Researcher: The target is ribonuclease P protein component 3 from a Candidatus Bathyarchaeota archaeon.

Target sequence: MHEFVDIGLKPKDKTTLDSMLREVKALGYSAVGTEKTDSNLINVISRTDLYPRNQNELGKQLKKLRKRTEVIVVHCDSKSVARQAARDHRVDMIRFPVDRETKKRLYLDRRQARMMRDTGVGFEVSIRDLLVDDRHLLAERIVAIKKSLDIAIKHGLPVVASSGAEDKYGLRDPHGLASLLNLLGVDYEPAMDMISTNPMSIVSVNREKLKKSYILPGVWVIESE

Starting minibinder: MSDDDLEEARAILERLDEVLALQSVEGRLVLFPDDGSSPYVIDPGDAEAYRSALEEVVEKYSR

In silico complex, binder last:
Amino acid sequence: MHEFVDIGLKPKDKTTLDSMLREVKALGYSAVGTEKTDSNLINVISRTDLYPRNQNELGKQLKKLRKRTEVIVVHCDSKSVARQAARDHRVDMIRFPVDRETKKRLYLDRRQARMMRDTGVGFEVSIRDLLVDDRHLLAERIVAIKKSLDIAIKHGLPVVASSGAEDKYGLRDPHGLASLLNLLGVDYEPAMDMISTNPMSIVSVNREKLKKSYILPGVWVIESE
Amino acid sequence: MSDDDLEEARAILERLDEVLALQSVEGRLVLFPDDGSSPYVIDPGDAEAYRSALEEVVEKYSR
């Protein structure tokens, strides 16, 4: 039995988030990932997405945020950022942008995958990237995501899938998300793991660290790992 | 699209053609999870949308 997680909700405001939390619970999810908030409806995992322009900015951003967020995802706009993110144990997952019309599209290559396997950094697929009307754009995104996904799976990386939903209309039930991954060639059980076991493994480790660090309101013990 | 991208697009398209051909012959494709969860039907609209997009790109860039 899977405990389902949509670790990538992207609401623009609190009212939209509240609407999404009701819908995601109704769809059968046990937990969600979004910016830090309180909720009695569902288990909320605090998640921060970083868009560093270079390695130095990434380092500064990670130092500032590790204490206050459970999951850190780095959007890698260059190979140098991607390589650095893969070596930093504070990074939980990376993504490559697919919404750029550029001559140079970044993919997860074999060297990157080996680095991520060694540090345990995961690869995230956002289903929102595939919800576009333009057929040429959709085809380009399918290919880009599939190329990275195949390499991630072949190298045994933690792969996570999420809706990327900005409102309740972007949400999909757990089996619906898994079926979209299955259409990309992911076997069904691994696809289910990408929305359950895999994200929860990341969260469980990070929550245990935060429990040991938290003593009183405003007081934490900082542990090196 | 690069030649490598087109090769990947053709591979995905071949899989989607197989999925859709099986649905038309066998009816709906149903996933039976090992953990006893309810079976799930693959949405033919999603498969057709992906196939249509990839077919258009392959046709455009093939010579």

Every structure and effect here comes from computational prediction, not measurement.

Do the binder mutations p.Ser37His and p.Tyr50His together leave predicted binding unchanged?

Modeller: No, it falls sharply, and no reliable bound arrangement emerges. Ser37 is a loop residue with no stable target contact, but Tyr50, on helix 2, rests against the target's Leu130, Leu138, Ile142, Leu183 and Leu184. Smaller, more polar histidine plausibly suits that greasy patch poorly, though this step cannot separate the two mutations.

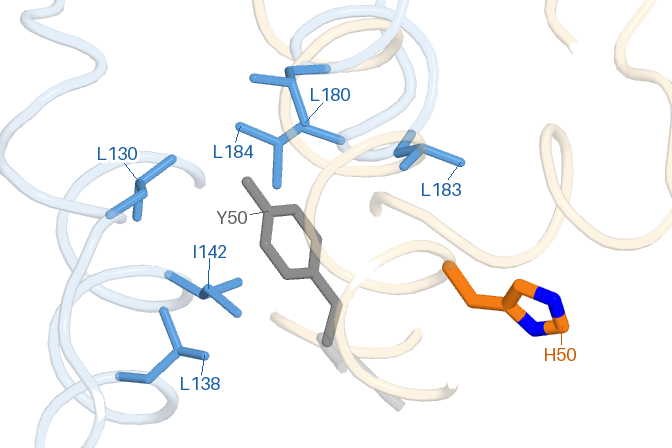
The p.Tyr50His variant is laid onto the earlier pose by target Leu130, Leu138, Ile142, Leu180, Leu183 and Leu184, with the old side chain gray, the new one orange and target residues blue. Only one of the repeated predictions is pictured each time, with dashes for its possible hydrogen bonds; the discussion ignores those that don't recur across predictions.

Researcher: Does pairing p.Glu8Asp with p.Ala53Leu sacrifice predicted binding strength?

Modeller: Yes, a great deal, and the binder's placement becomes uncertain. Glu8, on helix 1, lies against the target's Val143, Lys146 and Lys147, near the like-charged Asp150. Ala53, on helix 2, meets the target's Arg135, Leu138 and Ala139. Aspartate may reach too little, or leucine may need too much room.

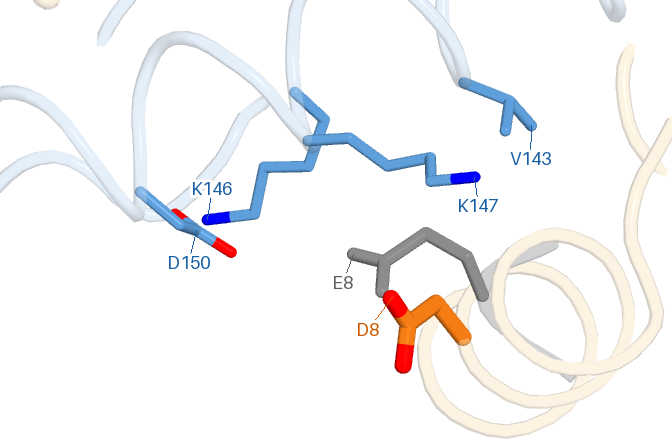
The p.Glu8Asp variant is laid onto the earlier pose by target Val143, Lys146, Lys147 and Asp150.

Researcher: Would p.Ala53Ile alone leave predicted binding unaffected?

Modeller: No, it would drop steeply, with no trustworthy complex. Alanine's methyl group fits against the target's Arg135, Leu138 and Ala139, and I infer that branched isoleucine holds the helices apart.

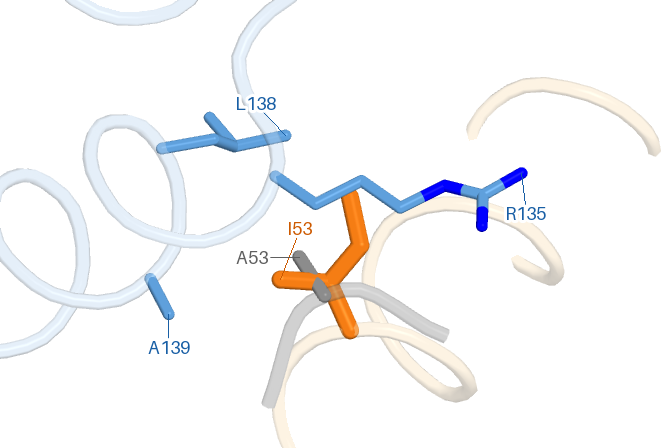
The p.Ala53Ile site is shown with target Arg135, Leu138 and Ala139.

Researcher: Rank p.Ala9Gln against the current lead, still the starting design. Which is predicted to bind more strongly?

Modeller: The current lead, by far. Ala9, on helix 1, only grazes the target's Val143, and the variant has no dependable placement. So light a contact explains little, but there may be no space for a long, polar side chain.

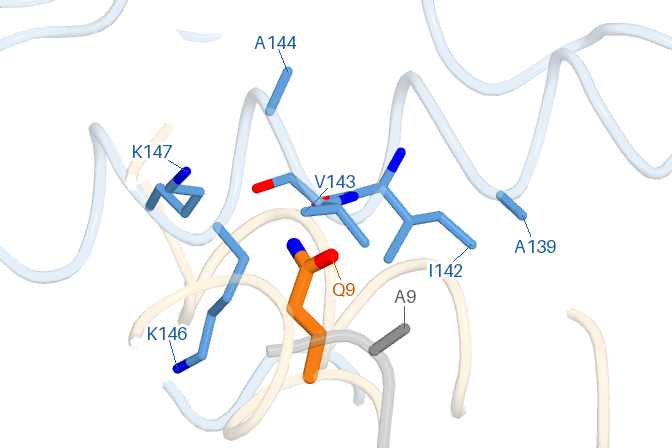
The p.Ala9Gln variant is laid onto the earlier pose by target Ala139, Ile142, Val143, Ala144, Lys146 and Lys147.

Researcher: Does p.Ser52Asp weaken or strengthen the modelled association?

Modeller: It strengthens it, and this variant becomes the current lead. Ser52, on helix 2, hydrogen-bonds to the target's Arg135. Aspartate lies against that arginine and forms a salt bridge, so the complementary charge probably accounts for the gain.

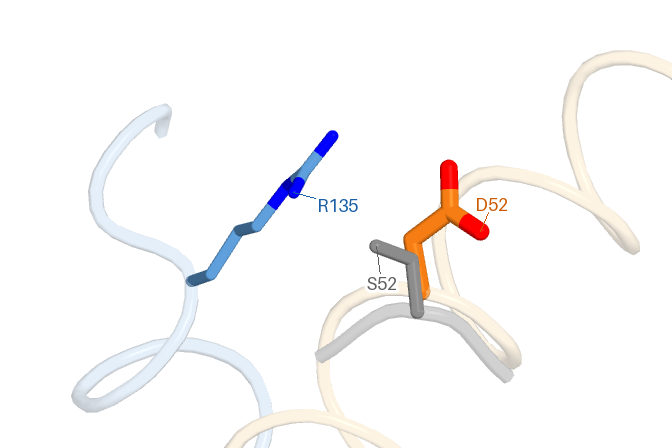
The p.Ser52Asp mutation is shown with target Arg135.

Researcher: Does p.Ser38Pro leave predicted binding unchanged?

Modeller: Essentially, yes, so it is not kept. The loop serine has no lasting target contact, and proline just brushes the target's Tyr188. Meanwhile binder Tyr50 loses touch with target Leu184.

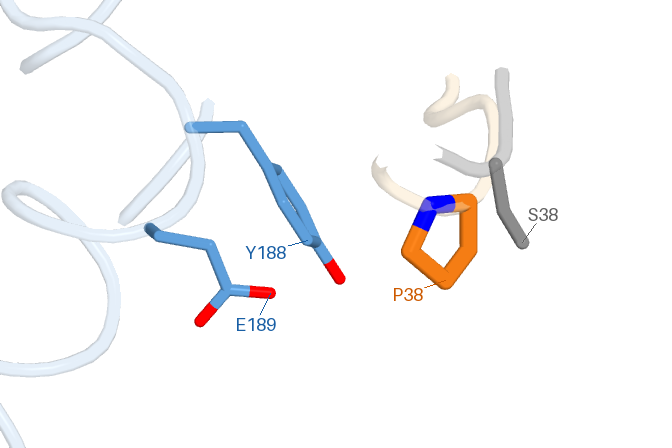
The p.Ser38Pro mutation is shown with target Tyr188 and Glu189.

Researcher: Do p.Val19Ala and p.Val41Glu together cost any predicted strength?

Modeller: No, it is about the same, and the current lead stays. Val19 on helix 1 and Val41 on strand 2 lightly touch the target's Leu183 and Ser179, respectively, while neither replacement makes steady contact. Binder Leu31 settles against target Asn182, binder Arg15 loses a hydrogen bond to that asparagine, and binder Asp35 nears the like-charged target Glu189. These shifts may be minor or may cancel.

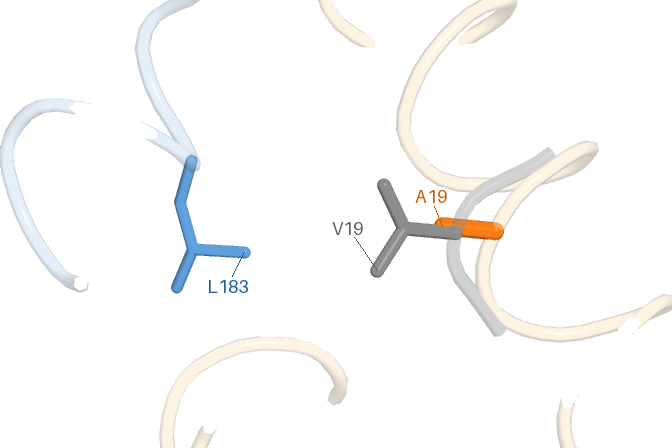
The p.Val19Ala mutation is shown with target Leu183.

Researcher: Is it true that p.Ala53Tyr would leave modelled binding unaffected?

Modeller: No, it would fall heavily, with no credible bound arrangement. An aromatic ring probably cannot fit where alanine meets the target's Arg135, Leu138 and Ala139.

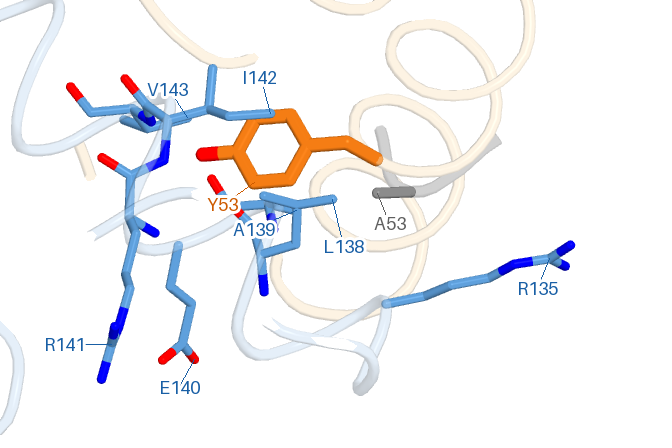
The p.Ala53Tyr variant is laid onto the earlier pose by target Arg135 and Leu138 through Val143.

Researcher: Rank p.Ala53Ile, now in the presence of Asp52, against the current lead.

Modeller: The current lead is predicted to bind far more strongly, and the variant again cannot be placed reliably. The neighbouring aspartate does not rescue it. Leucine, isoleucine and tyrosine all appear in much poorer variants, consistent with a tight space by target Ala139.

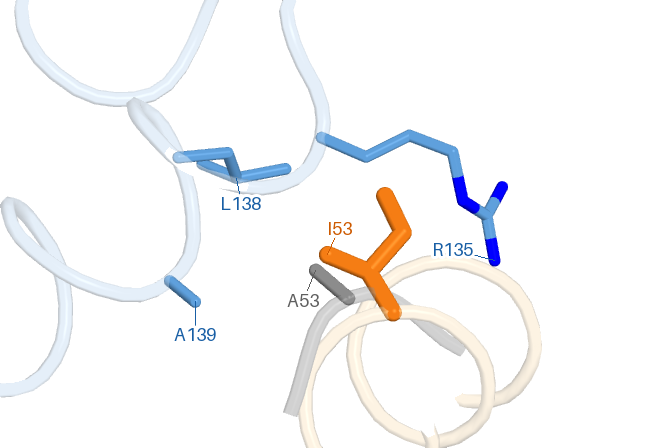
The p.Ala53Ile site in the Asp52 binder is shown with target Arg135, Leu138 and Ala139.

Researcher: Does p.Glu56Leu weaken or strengthen the predicted association?

Modeller: Neither, so glutamate stays. Glu56, on helix 2, rests on the target's Arg135, and leucine also reaches the target's His136. However, binder Asp52 loses its packing and salt bridge with Arg135, which may offset the added contact.

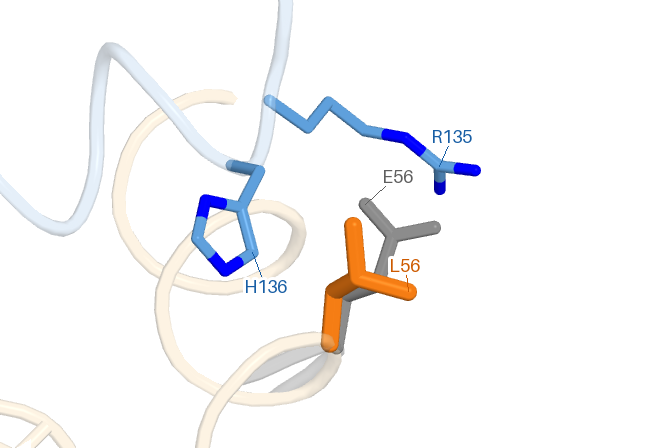
The p.Glu56Leu mutation is shown with target Arg135 and His136.

Researcher: Do p.Gln23Pro and p.Tyr50Trp together leave predicted binding unchanged?

Modeller: No, it rises, and both enter the current lead. Loop position 23 has no steady target contact before or after. Trp50 keeps tyrosine's contacts with the target's Leu130, Leu138, Ile142, Leu183 and Leu184, adds Leu180, and hydrogen-bonds to the Leu130 backbone. Binder Val19 also packs against target Leu183. A broad indole with an NH donor suits this hydrophobic patch, making tryptophan the likelier cause, but a contribution from proline cannot be excluded.

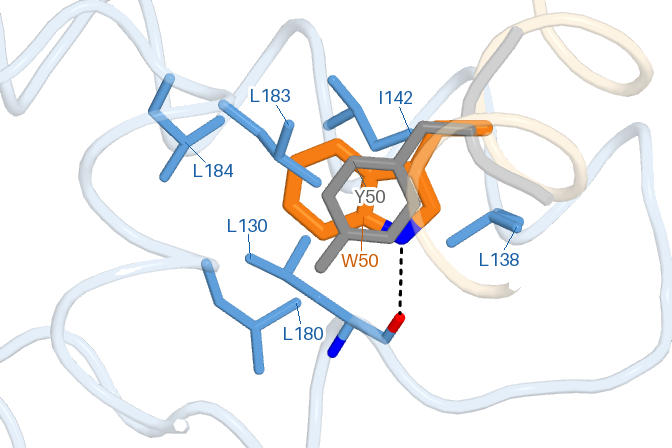
The p.Tyr50Trp mutation is shown with target Leu130, Leu138, Ile142, Leu180, Leu183 and Leu184.

Researcher: Does p.Leu31Asp sacrifice predicted binding strength?

Modeller: No, strength improves, and it is carried forward. Leu31, on strand 1, skims the target's Asn182, while aspartate has no stable target contact, so the effect looks indirect. Binder Glu8 and Arg28 gain salt bridges to target Lys146 and Asp173, respectively, and binder Ser38 meets target Tyr188. Binder Ile12 leaves target Val143, binder Arg15 leaves target Gly185, and binder Tyr40 loses a hydrogen bond to target Asn182. Why aspartate prompts this resettling is unclear.

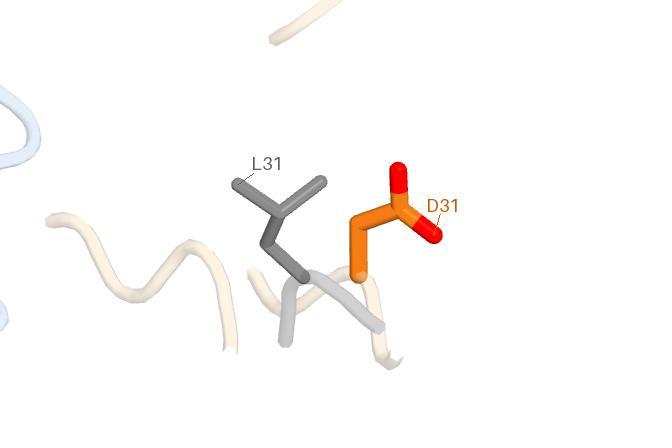
The p.Leu31Asp mutation is shown with the old binder laid onto the new pose and no target residue near enough to draw.

Researcher: Would p.Asp4Pro with p.Ala9Ser leave computed binding unaffected?

Modeller: No, it would drop, so neither is kept. On helix 1, Asp4 has a faint contact with the target's Lys147 that proline lacks, while Ser9, like alanine, grazes the target's Val143. Binder Met1 and Ile12 lose contact with target Glu140 and Lys146, respectively, and binder Tyr40 loses its hydrogen bond to the target's Ser179 backbone. Proline might disturb the helix, or position 9 might disfavor polarity, as glutamine also suggests.

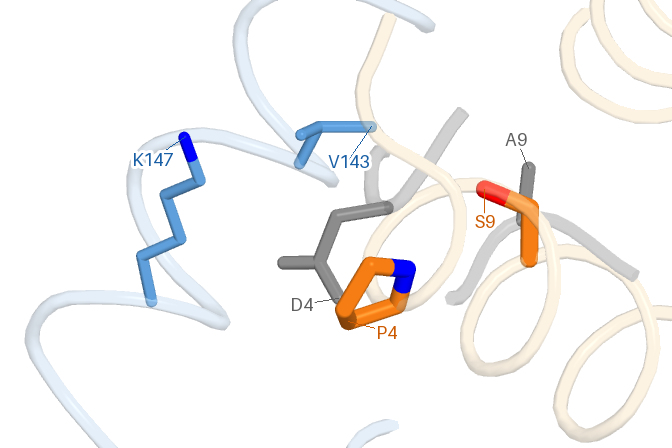
The p.Ala9Ser and p.Asp4Pro mutations are shown with target Val143 and Lys147.

Researcher: Which is expected to bind more strongly, p.Asp46Pro or the current lead?

Modeller: They look equivalent, so aspartate remains. Asp46, on helix 2, forms a salt bridge with the target's Arg172, whereas proline rests on the target's Leu180. Binder Asp43 takes over the bridge and binder Ala47 meets target Leu183. That may compensate for binder Glu8 losing its bridge to target Lys146, and binder Ser38 and Pro39 losing their respective packing and backbone hydrogen bond with target Tyr188.

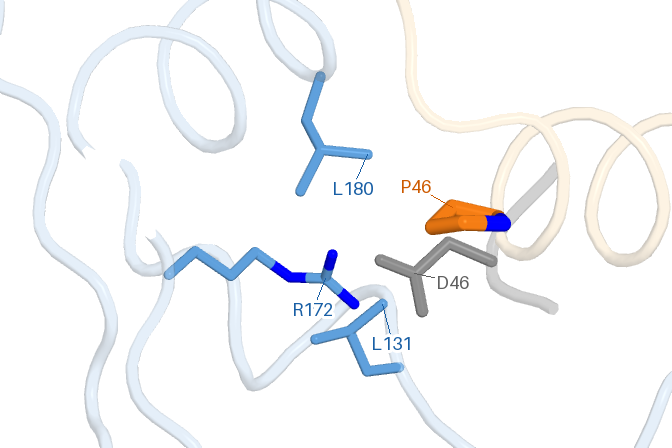
The p.Asp46Pro mutation is shown with target Leu131, Arg172 and Leu180.

Researcher: Do p.Glu26Asp and p.Tyr40Val weaken or strengthen the predicted association?

Modeller: Neither, and the current lead stands. Loop position 26 has no steady target contact with either acid. Tyr40, on strand 2, lies against the target's Ser179 and Asn182 and hydrogen-bonds to the Ser179 backbone, while valine only skims Ser179. Binder Pro39 trades its backbone hydrogen bond with target Tyr188 for packing. The tyrosine ring seems dispensable here.

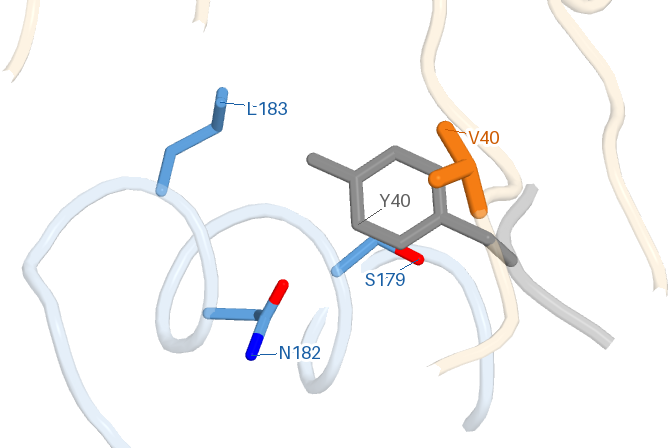
The p.Tyr40Val mutation is shown with target Ser179, Asn182 and Leu183.

Researcher: Which design comes out best overall?

Modeller: The one carrying p.Gln23Pro, p.Leu31Asp, p.Tyr50Trp and p.Ser52Asp. It is predicted to bind far better than the start, with a confidently modelled interface.

Final sequence: MSDDDLEEARAILERLDEVLALPSVEGRLVDFPDDGSSPYVIDPGDAEAWRDALEEVVEKYSR

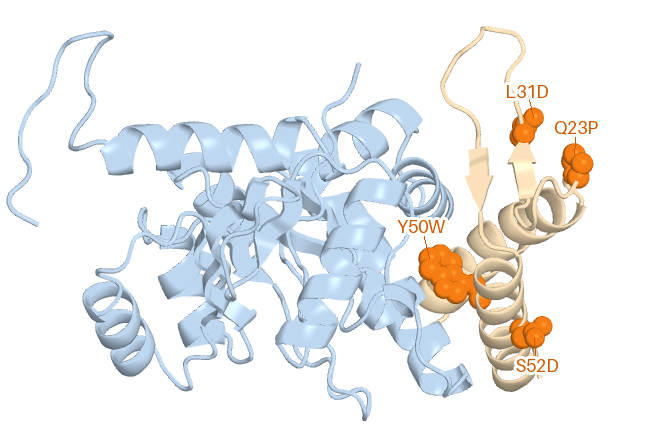
The final complex shows the target in pale blue, the binder in pale orange and side chains that differ from the start as orange spheres.

Researcher: What does this target want from a binder?

Modeller: The predictions favor a large aromatic side chain at binder position 50, covering the target's hydrophobic patch around Leu138, Ile142 and Leu183, with binder Leu16, Ile42 and Leu54 packing nearby. They favor alanine at binder positions 53 and 9, and an acid at 52 facing target Arg135. Binder Asp5, Glu8, Arg28 and Asp46 supply further salt bridges, though Asp46 appears replaceable. Aspartate at binder position 31 seems to help indirectly, while positions 38, 40 and 56 tolerate the replacements tried.

They argue against bulk at binder position 53 and glutamine at 9. Histidine at 50, aspartate at 8, proline at 4 and serine at 9 also warrant caution, though each appears only alongside another mutation.